Nanobody substitutions against a C-type isolectin

The target is the Sp-CL4-like C-type isolectin of Nerophis lumbriciformis.

Target sequence: MPSAVTTILLMGALMVAPAYSWTHEEVAAFCANIELHSCDAGEYRLNGDSCVKFLPSQMTFQEAQEGCQLVDGAVVELASLDEHKKLVCIAFAAVPFRFHYWMGAKRGPDAFEWIRRGKPLKTIPWREGQPDNFNGNEDCVWINSGSWGPVNDGPCSEFSSVACQIPKS

Starting nanobody, numbered sequentially along the chain: EVQLVESGGGLVQPGGSLRLSCAASGYTVSDYPNGWYRQAPGKGREFVAAIFSDGSTHYADSVKGRFTISRDNSKNTVYLQMNSLRAEDTAVYYCAAFIDDKHGRTYWGQGTQVTVSS

A model of the two together, with the target as the first chain:
Amino acid sequence: MPSAVTTILLMGALMVAPAYSWTHEEVAAFCANIELHSCDAGEYRLNGDSCVKFLPSQMTFQEAQEGCQLVDGAVVELASLDEHKKLVCIAFAAVPFRFHYWMGAKRGPDAFEWIRRGKPLKTIPWREGQPDNFNGNEDCVWINSGSWGPVNDGPCSEFSSVACQIPKS
Amino acid sequence: EVQLVESGGGLVQPGGSLRLSCAASGYTVSDYPNGWYRQAPGKGREFVAAIFSDGSTHYADSVKGRFTISRDNSKNTVYLQMNSLRAEDTAVYYCAAFIDDKHGRTYWGQGTQVTVSS
């Protein structure tokens, strides 16, 4: 009983820690196997068609859209889990610390949708219990950089980091 | 309920020092990441410093070597020691807590004004 319970609790504690409160060291370890390639200065390759640049300020979603237009881009959209994993590590490399950053998606009639691609947000898993529309005003989407997999809904008026996706040939 | 109350802001000359305090209630400061952000007029809210649950720290390049984030678990309080202050450090400073509950929300204080007069 005590040994089995202790073993289960230790395994449970390890299973919880990566989801919620990553240390700088844990993020670095996760990213050790993710190769990043530079584009122009301050930009990293996301895929064959685009690079990502993090803007220096925390912004509301509307400000993020406007800020990304100024660099000839848009708030980032992700086509795959591989792109999501790469983006987490781009965020870690580009700015030493981020808790969450906007996705280029918003609540649609039946599901959250990628704004530019017009497709349902299905390529990246939701965090457990999400979307929850907390307080009835969570029409925007972000990824918590300390939680390397799931997306979460949040209020569009909140301040978050900004990843701009910039077309490149 | 989670509350964050900043104090210690004020007017200081260039090259001076200030220590900001963030008194937290409704959670234990050592259980979650805490950070300091700042917002100057007409600008976005920018990252300054963070302290993680394991005690590791992280700083914006613009403040490295001048600012130090710390906490006192017995007082449930997070601090920002600001040395060698410059005019560009003038801003409202906000304490933030990243309590990763089921909603995944950031909690913010009301802010404290720091003014570095040239």

All structures and binding outcomes here are computed predictions, and none is measured in an experiment.

1. P33D replaces a CDR1 proline that rests against the target's F99. Grafting it onto the starting design leaves the predicted grip about the same. D33 packs on target F97 and forms a salt bridge with target R98, while the binder's H58 loses contact with target H24. The new charge pair may only offset the packing given up and the cost of stripping water from a carboxylate. The starting design remains the baseline.

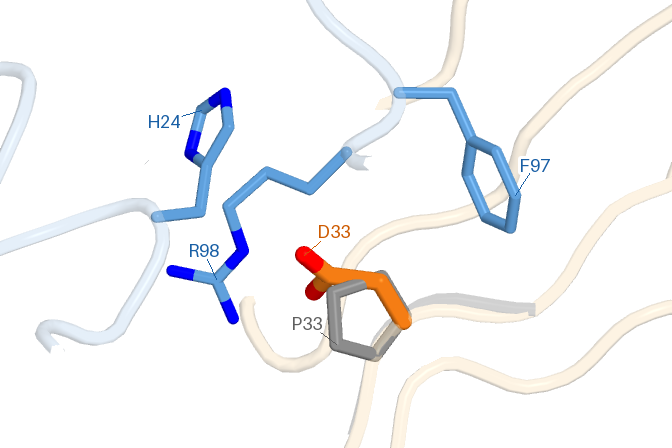
P33D near target H24, F97 and R98, with the old binder overlaid on the new pose, the old side chain gray, the new one orange and target residues blue. Throughout, dashed lines are the polar contacts of just the one model drawn; the text counts only contacts that most of the models share.

2. F98D and T106R change CDR3 together. The binder's F98 packs on target F97 and F99, and its T106 hydrogen-bonds to target H100. Binding-wise, this variant is predicted to be improved. D98 retains only the F99 contact, but R106 hydrogen-bonds to target Q58, H100 and the F159 backbone, and packs on F99 and H100. Arginine's reach and multiple donors plausibly suit this site, although the pair cannot show which substitution is responsible. Both enter the baseline.

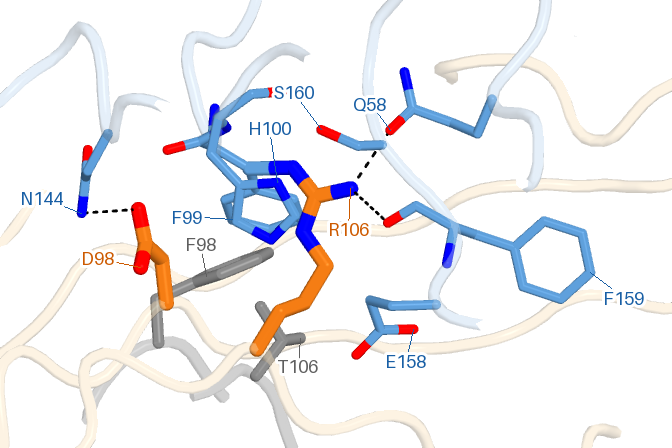
F98D and T106R with target Q58, F99, H100, E158 and F159.

3. S56F replaces a CDR2 serine that only grazes target H24. The likely effect is that binding gets stronger. F56 packs on H24, and the binder's D54 gains hydrogen bonds to the backbone of target H24 and E25, though its D101 loses a backbone bond to target R127. The ring probably gives the histidine a broad surface to lie against and helps seat CDR2. F56 is kept.

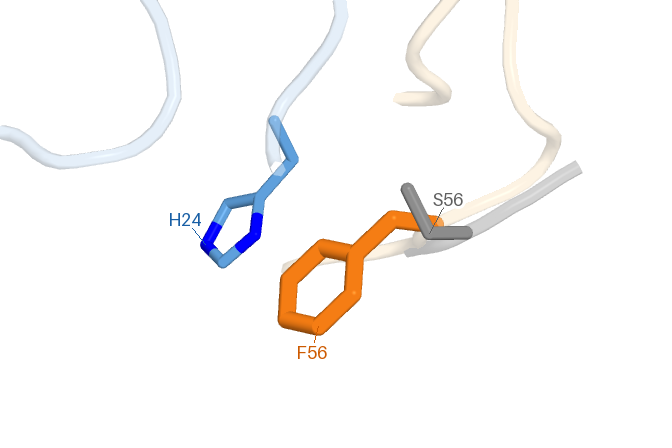
S56F beside target H24.

4. S53L and R106D come as a pair. In CDR2, S53 brushes target S21, W22 and T23. In CDR3, R106 now bonds to target Q58 and the F159 backbone and packs on H100 and E158. Introduce both and what you get is a steep decline in predicted binding. L53 packs on target S21 and T23, while D106 reaches only H100. The binder also loses the bonds from D54 to the target's E25 backbone and from G104 to N152, along with W108's packing on F159. A short acid near target E158 is a plausible cause, but the two effects are not separated here. The baseline stands.

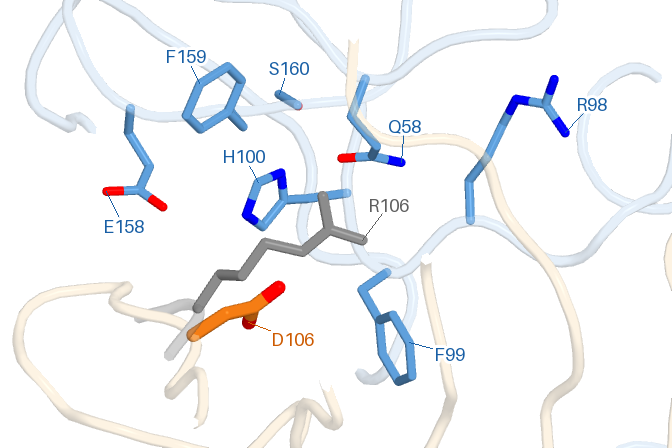
R106D with target Q58, H100, E158 and F159.

5. F52Y adds a hydroxyl to a CDR2 ring that packs on target H24 and F97, while R106T restores threonine in place of the arginine spanning target Q58, H100, E158 and F159. The modelled interface after these substitutions is plausibly far less stable. Y52 keeps its partners and adds target T23 and a hydrogen bond to the P96 backbone. T106 touches only target F99 and H100, and the binder's W108 again loses F159. The shorter reach at 106 may outweigh the added contacts, but the tyrosine could also contribute. Neither is kept.

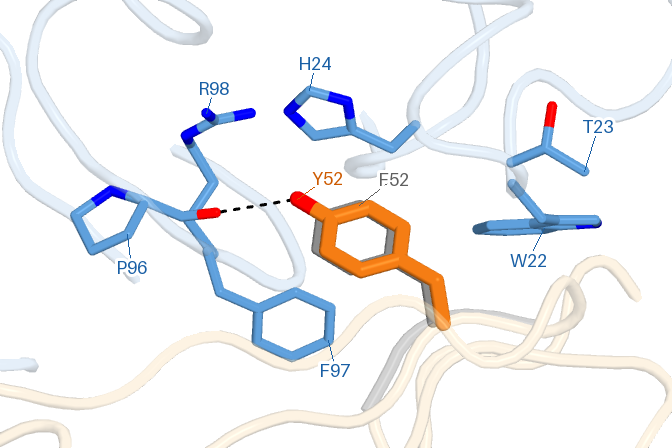
F52Y with target T23, H24, P96 and F97.

6. D54N removes the charge from a CDR2 aspartate that packs on target T23 and H24 and bonds to the backbone of H24 and E25. Grafting it onto the baseline greatly loosens the predicted grip. The model cannot place this variant with confidence, so there are no new contacts to interpret. Target H24 lies in a helix, and a carboxylate may accept bonds from exposed backbone NH groups there better than a neutral amide does. D54 stays.

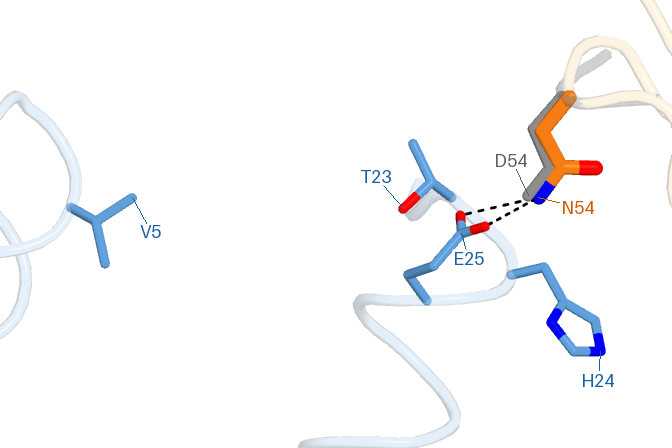
D54N with target T23, H24 and E25.

7. R105D reverses the charge of a CDR3 residue that packs on target F134. Binding-wise, the variant is predicted to be severely impaired. D105 forms a salt bridge with target R127 and hydrogen bonds with W142, N144 and N152, but it leaves F134. The binder's G104 loses its backbone bond to N152, and its D54 sits close to the like-charged target E25. The new polar contacts apparently do not repay these changes. Charge may matter too, since R105 pairs with target E138 in the starting model. The baseline is unchanged.

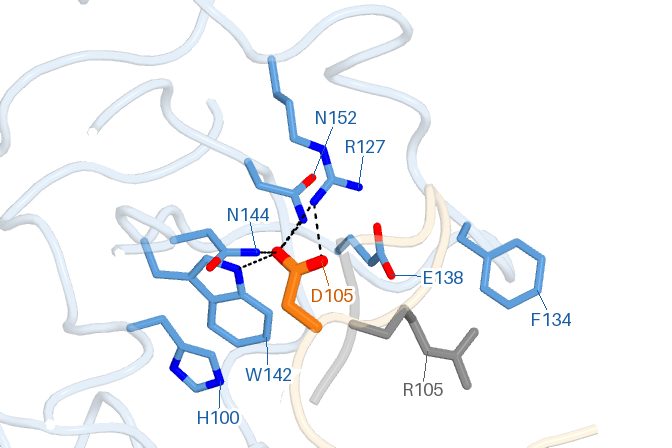
R105D with target R127, F134, E138, W142, N144 and N152.

8. R106D, this time alone, replaces the arginine that contacts target Q58, H100, E158 and F159. The expected effect is that binding gets much weaker. D106 packs on target F99 and H100 and bonds to H100, but Q58 and F159 are out of reach, and the binder's W108 loses F159 as well. Lost length and a negative charge near target E158 are the likely reasons. This substitution could account for the outcome of variant 4 by itself, leaving S53L unjudged. R106 stays.

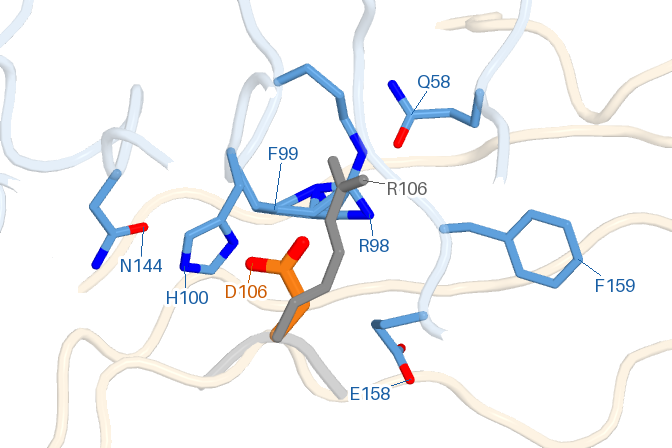
R106D alone, with target Q58, F99, H100, E158 and F159.

9. R106N puts a neutral amide in place of the same arginine, which links target Q58 to the F159 backbone. Introduce it and what you get is a decline in predicted binding, milder than with aspartate. N106 packs on target F99 and H100 and bonds to H100 and the F159 backbone, but misses Q58 and E158. An amide can still donate hydrogen bonds, which may explain the smaller penalty, yet it lacks arginine's length and charge. The baseline keeps R106.

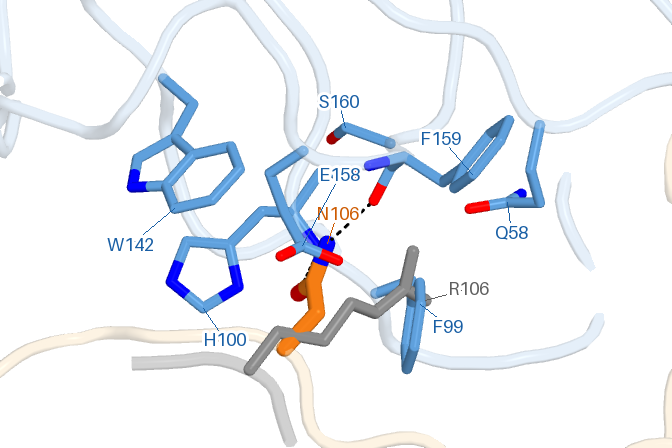
R106N with target Q58, F99, H100, E158 and F159.

10. D101N neutralizes a CDR3 aspartate that makes only marginal contact with target R127. The modelled interface afterwards is plausibly much less stable. N101 gains a backbone hydrogen bond to R127, while the binder's D54 loses its bond to the target's E25 backbone. These contacts do not explain so large a drop, though the charge might support the loop's shape or attract R127 from a distance. D101 is retained.

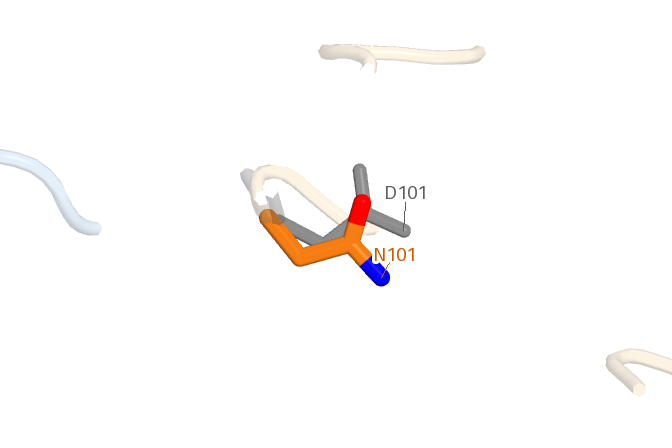
D101N, with no target residue close enough to be drawn.

11. R105S shortens the CDR3 side chain that lies on target F134. Grafting it onto the baseline loosens the predicted grip, though less than R105D does. S105 only skims target W142 and N152, and the binder's D101 regains its backbone bond to R127. Both replacements at 105 give up F134, which suggests that arginine's packing matters and that a negative charge adds a further cost. R105 stays.

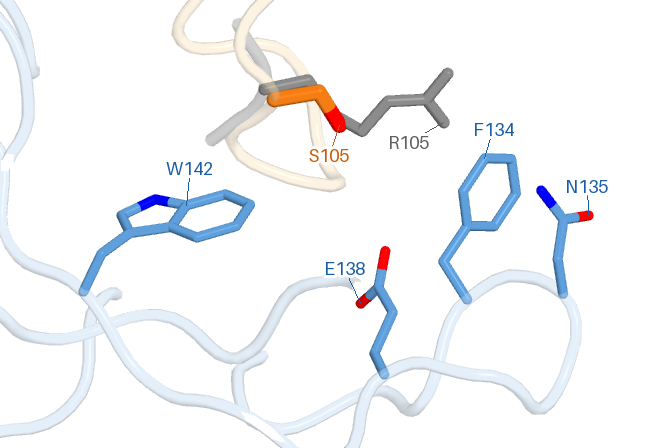
R105S with target F134, E138 and W142.

12. H58G removes a CDR2 side chain that packs on target P96 and F97. The likely effect is that binding gets stronger. G58 has almost no contact with F97, but the binder's F56 now packs against it. Removing the histidine may make room for that ring to serve both target H24 and F97, or glycine may let the backbone relax. G58 joins the baseline.

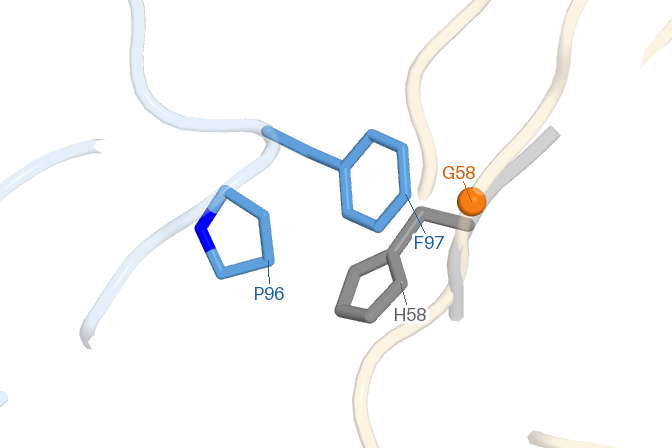
H58G with target P96 and F97.

13. S53N enlarges the serine at the fringe of target S21, W22 and T23. Introduce it and what you get is no appreciable shift in predicted binding. N53 bonds to the target's S21 backbone and packs on T23. An exposed hydrogen bond often just replaces one to water, which may be why this one adds little. The baseline keeps serine.

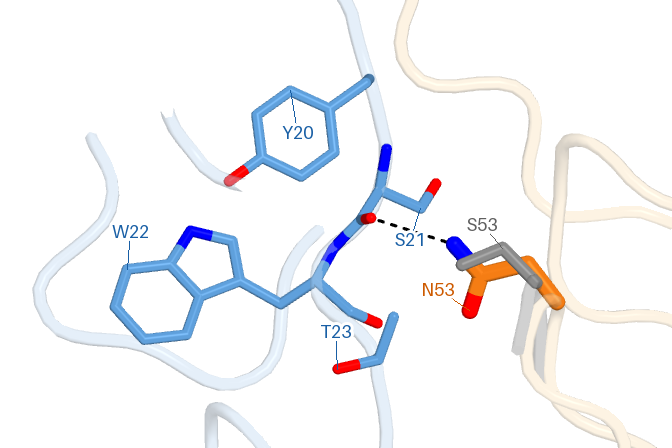
S53N with target S21, W22 and T23.

14. P33T and D98I change CDR1 and CDR3 together. At this stage P33 packs on target F99 and G146, while D98 packs on target H100 and S145 and bonds to S145. The modelled interface after both is plausibly far less stable. T33 hardly meets target S21 and W22, and I98 packs on F99 and makes a backbone bond to S21. The binder's F52 loses target F99, and its W108 loses F159. The changed partners suggest that the loops shift away from target S145 and G146, but neither substitution can be singled out. Both are dropped.

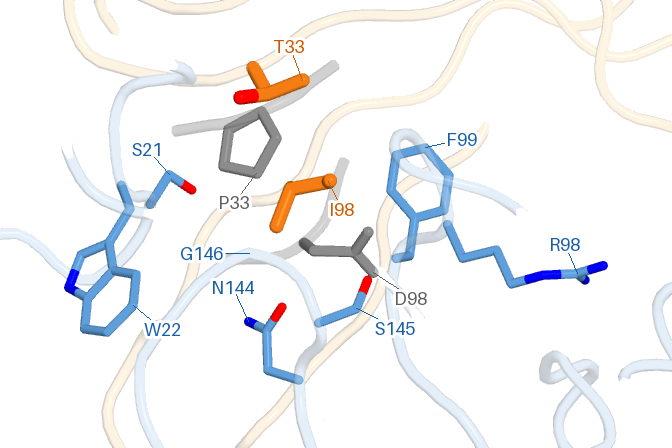
P33T and D98I with target S21, W22, F99, S145 and G146.

15. S53W places a large ring where serine lightly meets target S21, W22 and T23. Binding-wise, the variant is predicted to be improved. W53 packs on target S21, W22, G146 and W148 and bonds to the W22 backbone. The binder's P33 gains target S145, D54 bonds to H24 and D100 packs on N144, while F52 loses F99. Unlike asparagine or leucine, tryptophan spans two target loops, and the surface it buries probably explains the gain. W53 is kept.

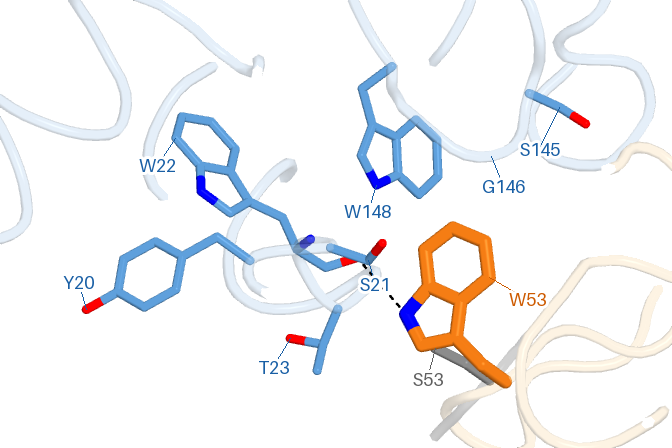
S53W with target S21, W22, G146 and W148.

The best design overall carries S53W, S56F, H58G, F98D and T106R. It is predicted to bind far better than the starting nanobody, and its interface is modelled with confidence.

Final sequence: EVQLVESGGGLVQPGGSLRLSCAASGYTVSDYPNGWYRQAPGKGREFVAAIFWDGFTGYADSVKGRFTISRDNSKNTVYLQMNSLRAEDTAVYYCAADIDDKHGRRYWGQGTQVTVSS

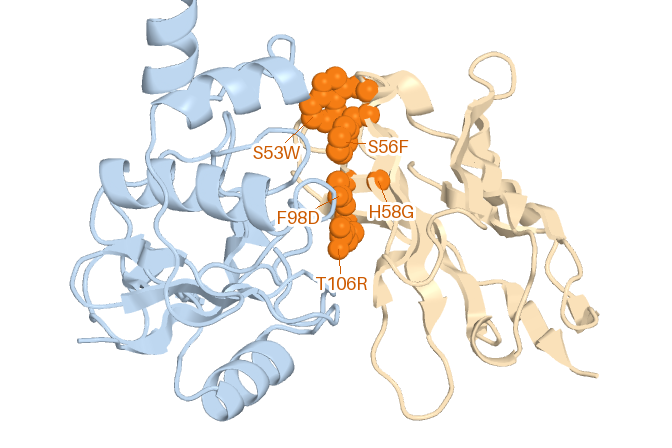
The final complex, with the target pale blue, the binder pale orange and side chains that differ from the start as orange spheres.

In CDR2, the predictions favor aromatic bulk around an aspartate. The binder's W53 bridges target W22 and W148, F52 and F56 share target H24 and F97, and D54 bonds to the H24 backbone. Glycine is preferred to histidine at binder position 58, possibly to leave F56 room.

In CDR3, they favor two long, positive side chains: R105 on target F134 and E138, and R106 across target Q58, H100, E158 and F159. They also favor retaining D101, for reasons that remain unclear. The binder's P33 and D98 sit well against target S145, although D98 is never tested alone. Further modelled contacts, none probed by substitution, include the binder's D100 with target R127, H103 with D132 and F134, and framework Y37, R45, F47 and W108 around target Q58, F97, E158 and F159.

The predictions argue against short side chains at binder positions 105 and 106, especially acidic ones, and against swapping D54 or D101 for asparagine. An extra hydrogen bond or salt bridge is not enough by itself, as P33D, S53N and R105D all add such contacts without improving predicted binding.